The binder covers a patch of strands and loops on a bacterial DUF1801 domain-containing protein. An exposed tyrosine and a stretch of small and nonpolar residues offer surface to pack against, while several lysines and arginines offer positive charge.

Target sequence: MSASPIDTYLAALPEVPRATLEQLRRDILAVVPDAEEGMSYSVPAFRLDGKLIAGFSAAKGHLSYLPHSGTVLAGMPAEALAGYTWSKGALKFALDAPLPRELVERLIAARRAELGVAGADGTRPG

Starting minibinder, 64 residues: QSDEEVEALIEKIGEELRKRGYDEDDVDEFVAYLYFLADDMSKEEAMKVILEKMEKFIKKKEAQ

The binder's second helix makes most of the contacts. Its Phe30 and Tyr33 meet target Tyr41, its Phe36 rests on target Ser57 and Leu66, and its acidic residues pair with target Arg47, Lys51 and Lys92. All structures and binding outcomes here are predicted, not measured. Each variant is compared with the working design, the best one so far.

## Variant 1: positions 1 and 25

Mutating glutamine 1 to serine and aspartate 25 to asparagine is computed to be neutral, so neither is kept. Position 1 has no lasting contact with the target either way. Binder Asp25 forms a salt bridge with target Lys51, which the uncharged asparagine only grazes.

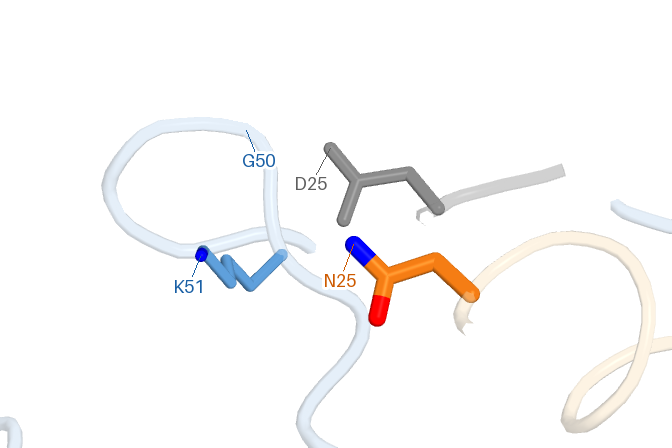
Aspartate 25 to asparagine near target Gly50 and Lys51, with the old side chain gray, the new one orange and target residues blue. Dashes in these pictures mark polar contacts in a single prediction; the discussion ignores those that don't recur across predictions.

## Variant 2: position 1

On its own, glutamine 1 to serine is computed to be favorable, and it enters the working design. Neither residue holds a contact with the target, so the interface does not explain the gain.

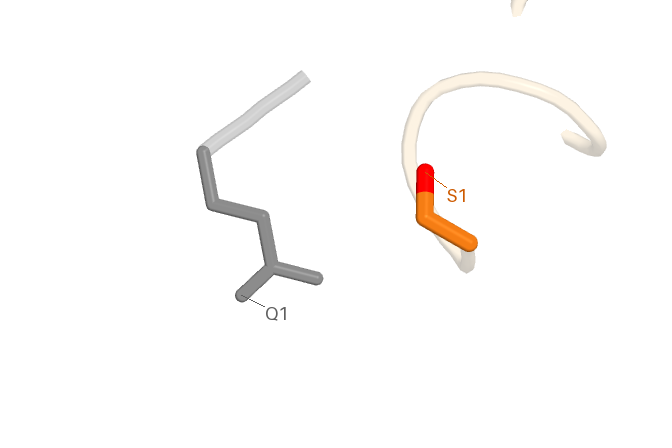
Glutamine 1 to serine, with the old binder laid onto the new pose and no target residue nearby.

## Variant 3: position 56

Lysine 56 to glutamate is computed to make no real difference and is set aside. This third-helix site does not engage the target with either charge.

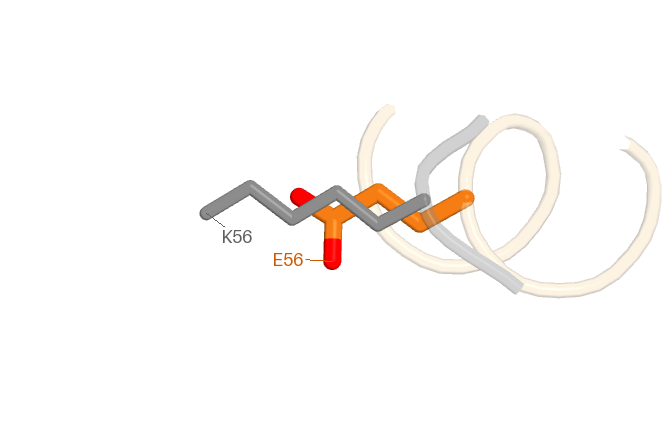
Lysine 56 to glutamate, with no target residue nearby.

## Variant 4: position 51

Changing leucine 51 to arginine is computed to be neutral, so leucine stays. Binder Glu29 gains packing against target Ser40, but position 51, also in the third helix, remains outside the interface.

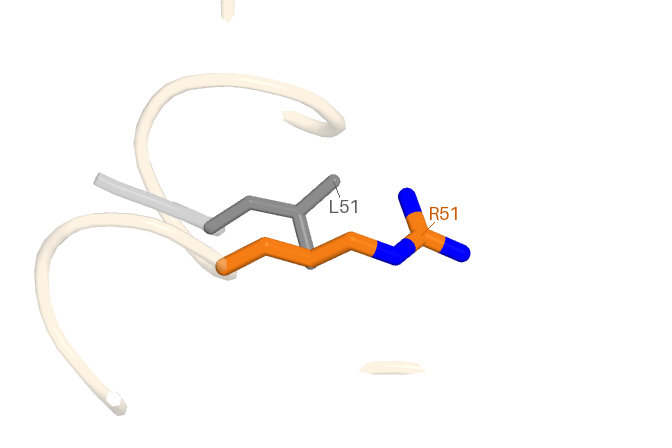
Leucine 51 to arginine, with no target residue nearby.

## Variant 5: positions 30 and 36

Together, phenylalanine 30 to isoleucine and phenylalanine 36 to isoleucine are computed to be strongly unfavorable. The original rings cover target Tyr41, Ser57 and Leu66, whereas the variant cannot be placed reliably. Isoleucine lacks a flat face and may pack poorly, though neither mutation can be blamed alone.

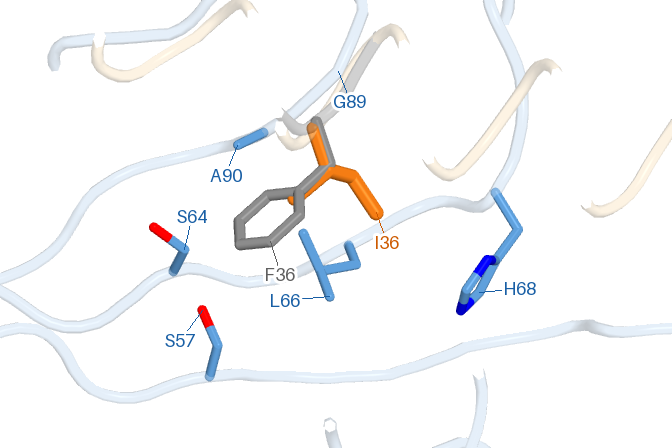
Phenylalanine 36 to isoleucine, laid onto the earlier pose near target Ser57, Leu66 and Ala90.

## Variant 6: position 40

Aspartate 40 to phenylalanine is computed to be highly unfavorable. The aspartate pairs with target Lys92, and with a bulky, uncharged ring in its place no dependable binding arrangement emerges. Losing the charge pair probably contributes.

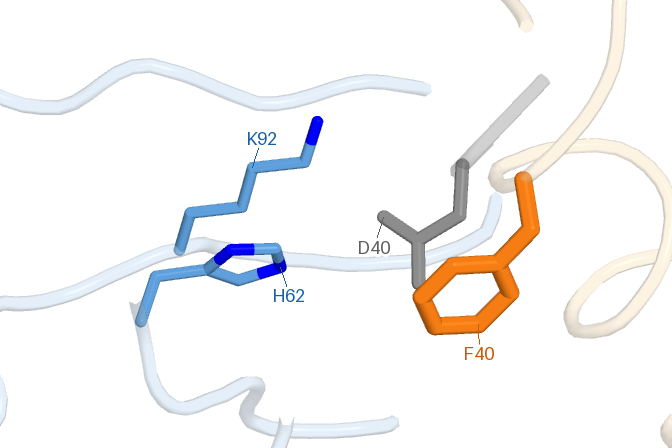
Aspartate 40 to phenylalanine beside target His62 and Lys92.

## Variant 7: positions 33 and 35

Combining tyrosine 33 to leucine with tyrosine 35 to leucine is computed to be strongly unfavorable. Binder Leu33 still meets target Tyr41. However, binder Tyr35 lies against target Gly70 and Lys88, while its replacement only brushes Gly70 and Gly89. Binder Glu7 also loses its salt bridge to target Lys88. The shorter side chains may cover these loops too thinly.

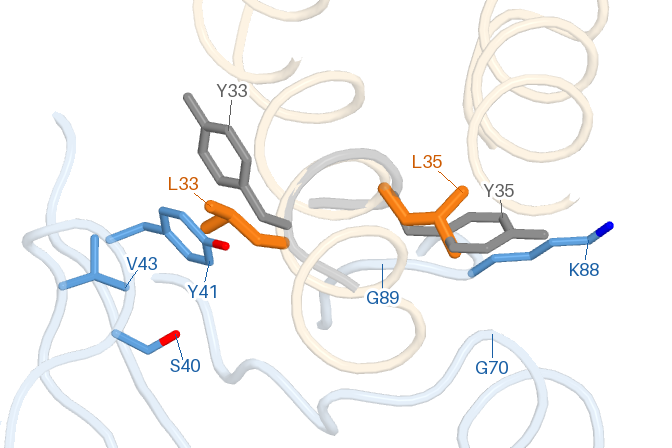
Tyrosines 33 and 35 to leucine near target Tyr41, Gly70 and Lys88.

## Variant 8: positions 33 and 39

With tyrosine 33 to arginine and aspartate 39 to tyrosine, the result is computed to be very unfavorable, and the binder's placement becomes uncertain. The pair removes both a ring on target Tyr41 and a carboxylate that bonds to target Ser87 and Lys92. Either loss could matter.

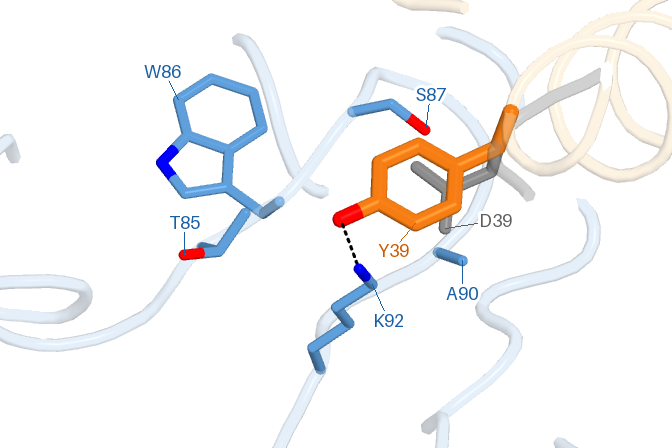
Aspartate 39 to tyrosine near target Ser87, Ala90 and Lys92.

## Variant 9: position 40

Aspartate 40 to threonine is computed to be unfavorable. The salt bridge to target Lys92 disappears, and threonine finds no stable partner. Since small and large uncharged residues both fall short here, the charge itself seems useful.

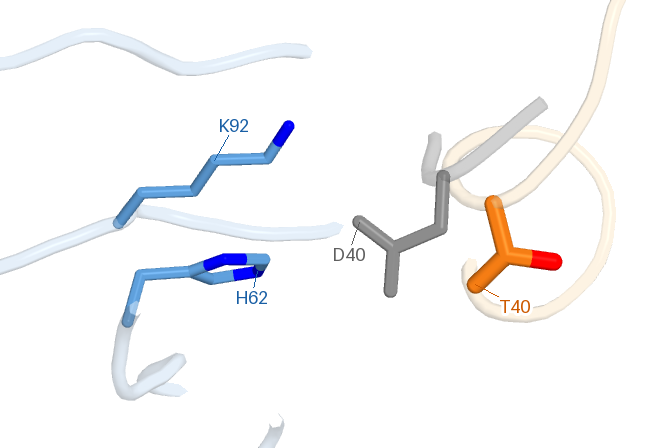
Aspartate 40 to threonine beside target His62 and Lys92.

## Variant 10: positions 25 and 33

Pairing aspartate 25 to asparagine with tyrosine 33 to phenylalanine is computed to be strongly favorable, and both join Ser1 in the working design. Binder Phe33 keeps a ring on target Tyr41, while Asn25 gives up the salt bridge to target Lys51.

The surroundings rearrange too. Binder Glu29 drops its hydrogen bond to target Ser40 and its packing on Tyr41, gaining a hydrogen bond to the backbone of target Leu52 and a salt bridge with target Arg111. Binder Ala32 settles against target Ser69, and binder Glu7 loses packing on target Lys88.

This sequence differs from the neutral variant 1 only at position 33. That points to removal of the tyrosine hydroxyl as the useful change, at least alongside Asn25, perhaps because it lets the helix seat differently.

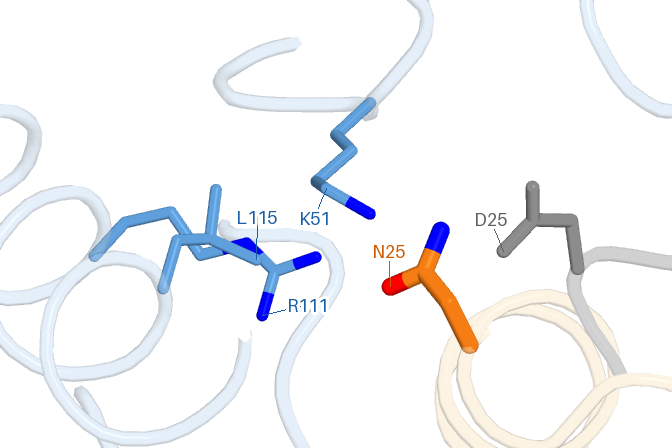
Aspartate 25 to asparagine near target Lys51, Arg111 and Leu115.

## Variant 11: positions 25 and 40

Asparagine 25 to glutamine plus aspartate 40 to glutamine is computed to be sharply unfavorable. Binder Gln25 reaches target Lys51, but position 40 loses its hydrogen bond to target His62 and its salt bridge to Lys92. Although binder Asp39 takes up that lysine, the result again fits a preference for aspartate at 40.

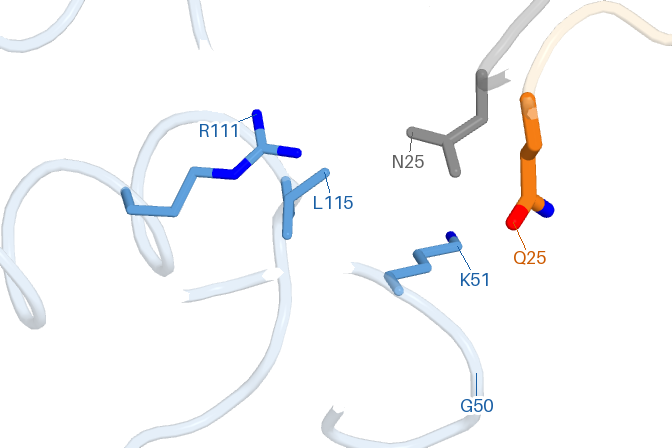
Asparagine 25 to glutamine near target Lys51, Arg111 and Leu115.

## Variant 12: positions 36 and 57

Mutating phenylalanine 36 to alanine and phenylalanine 57 to tyrosine is computed to be neutral, and neither is adopted. Binder Ala36 keeps contact with target Gly89 but loses Ser57, Leu66 and Ala90. Either ring at binder position 57 only skims target Tyr41. Phe36 may matter less than its contacts suggest, or the second mutation may compensate.

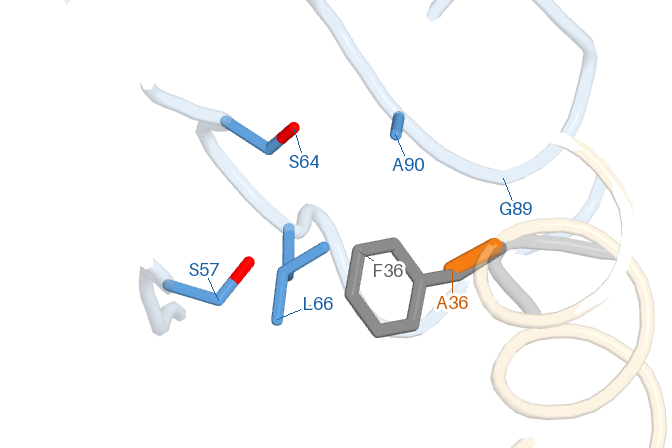
Phenylalanine 36 to alanine near target Ser57, Leu66, Gly89 and Ala90.

## Variant 13: position 30

The single mutation phenylalanine 30 to valine is computed to be strongly unfavorable. Valine still touches target Tyr41, but binder Glu29 leaves target Leu52 and Arg111 for Ser40 and Arg47, and binder Ala32 parts from target Ser69. The larger ring may help position the helix for those neighboring contacts.

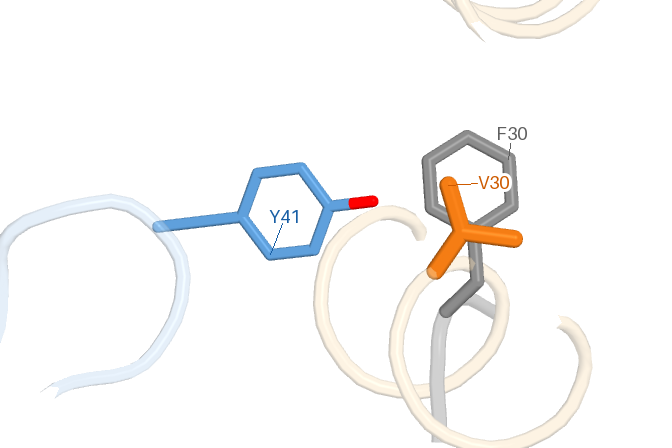
Phenylalanine 30 to valine beside target Tyr41.

## Variant 14: positions 30 and 33

When phenylalanine 30 to leucine accompanies phenylalanine 33 to tyrosine, the effect is computed to be very unfavorable. Both residues still meet target Tyr41, and binder Asn25 gains a hydrogen bond to target Lys51. Yet the same links to target Leu52, Arg111 and Ser69 vanish, suggesting that merely touching Tyr41 is not enough.

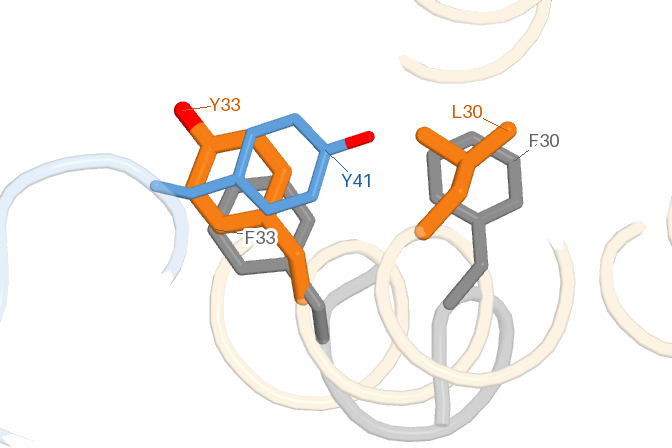
Phenylalanine 30 to leucine and phenylalanine 33 to tyrosine around target Tyr41.

## Variant 15: positions 33 and 39

Phenylalanine 33 to tryptophan with aspartate 39 to glutamate is computed to be highly unfavorable. Binder Trp33 stays on target Tyr41, while Glu39 keeps the hydrogen bond to target Ser87 and adds a salt bridge to Lys92. The binder shifts, however, possibly to fit the larger side chains, and loses those links to target Leu52, Arg111 and Ser69.

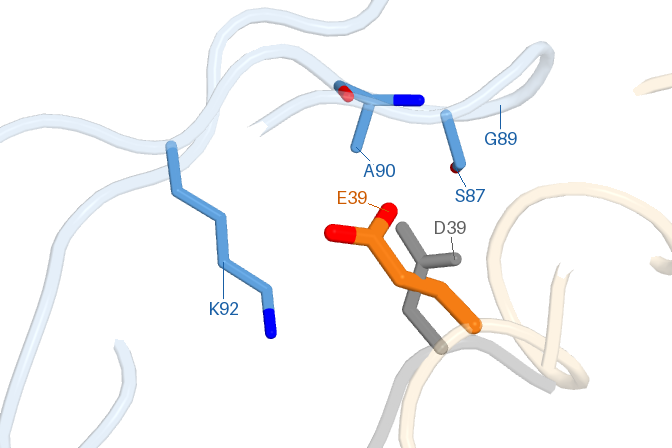
Aspartate 39 to glutamate near target Ser87 and Lys92.

## Variant 16: position 36

Changing phenylalanine 36 to tryptophan is computed to be unfavorable. The bigger ring keeps target Leu66 and Gly89 and reaches Val43, but leaves Ser57 and Ala90. Binder Glu29 again trades target Leu52 and Arg111 for Ser40, so the added bulk may unseat the helix.

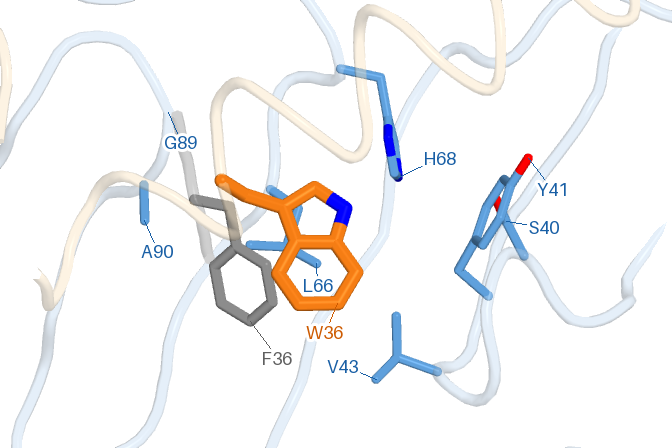
Phenylalanine 36 to tryptophan near target Val43, Leu66 and Gly89.

## The resulting design

The best design is variant 10, carrying glutamine 1 to serine, aspartate 25 to asparagine and tyrosine 33 to phenylalanine. It is computed to be far more favorable than the start, with a confidently predicted interface.

Final sequence: SSDEEVEALIEKIGEELRKRGYDENDVDEFVAFLYFLADDMSKEEAMKVILEKMEKFIKKKEAQ

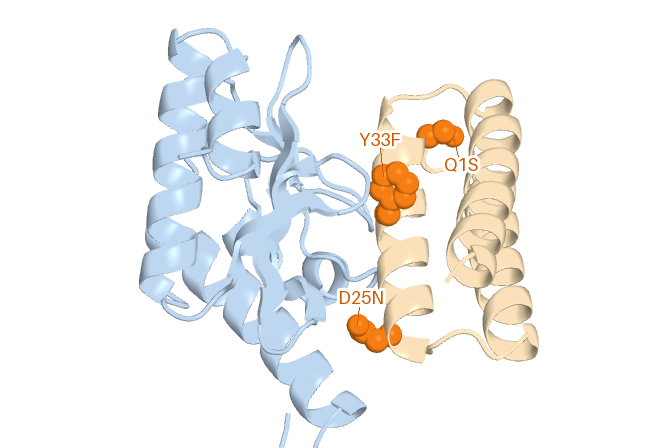
The final complex, with the target pale blue, the binder pale orange and the mutated side chains as orange spheres.

Against this target, the predictions favor a helix with phenylalanines at 30 and 33 resting on target Tyr41. They favor glutamate at 29 reaching target Leu52 and Arg111, and aspartate at 40 meeting target His62 and Lys92. Binder Ala32 on target His68 and Ser69, binder Glu7 and Tyr35 at target Lys88, and binder Asp39 at target Ser87 support the interface, though none of these, nor Glu29, is varied alone. Phenylalanine at 36 suits the patch around target Leu66 but may be dispensable.

The predictions disfavor aliphatic replacements at 30, uncharged residues at 40 and tryptophan at 36, as well as changes that add a local contact while pulling binder Glu29 away from its partners.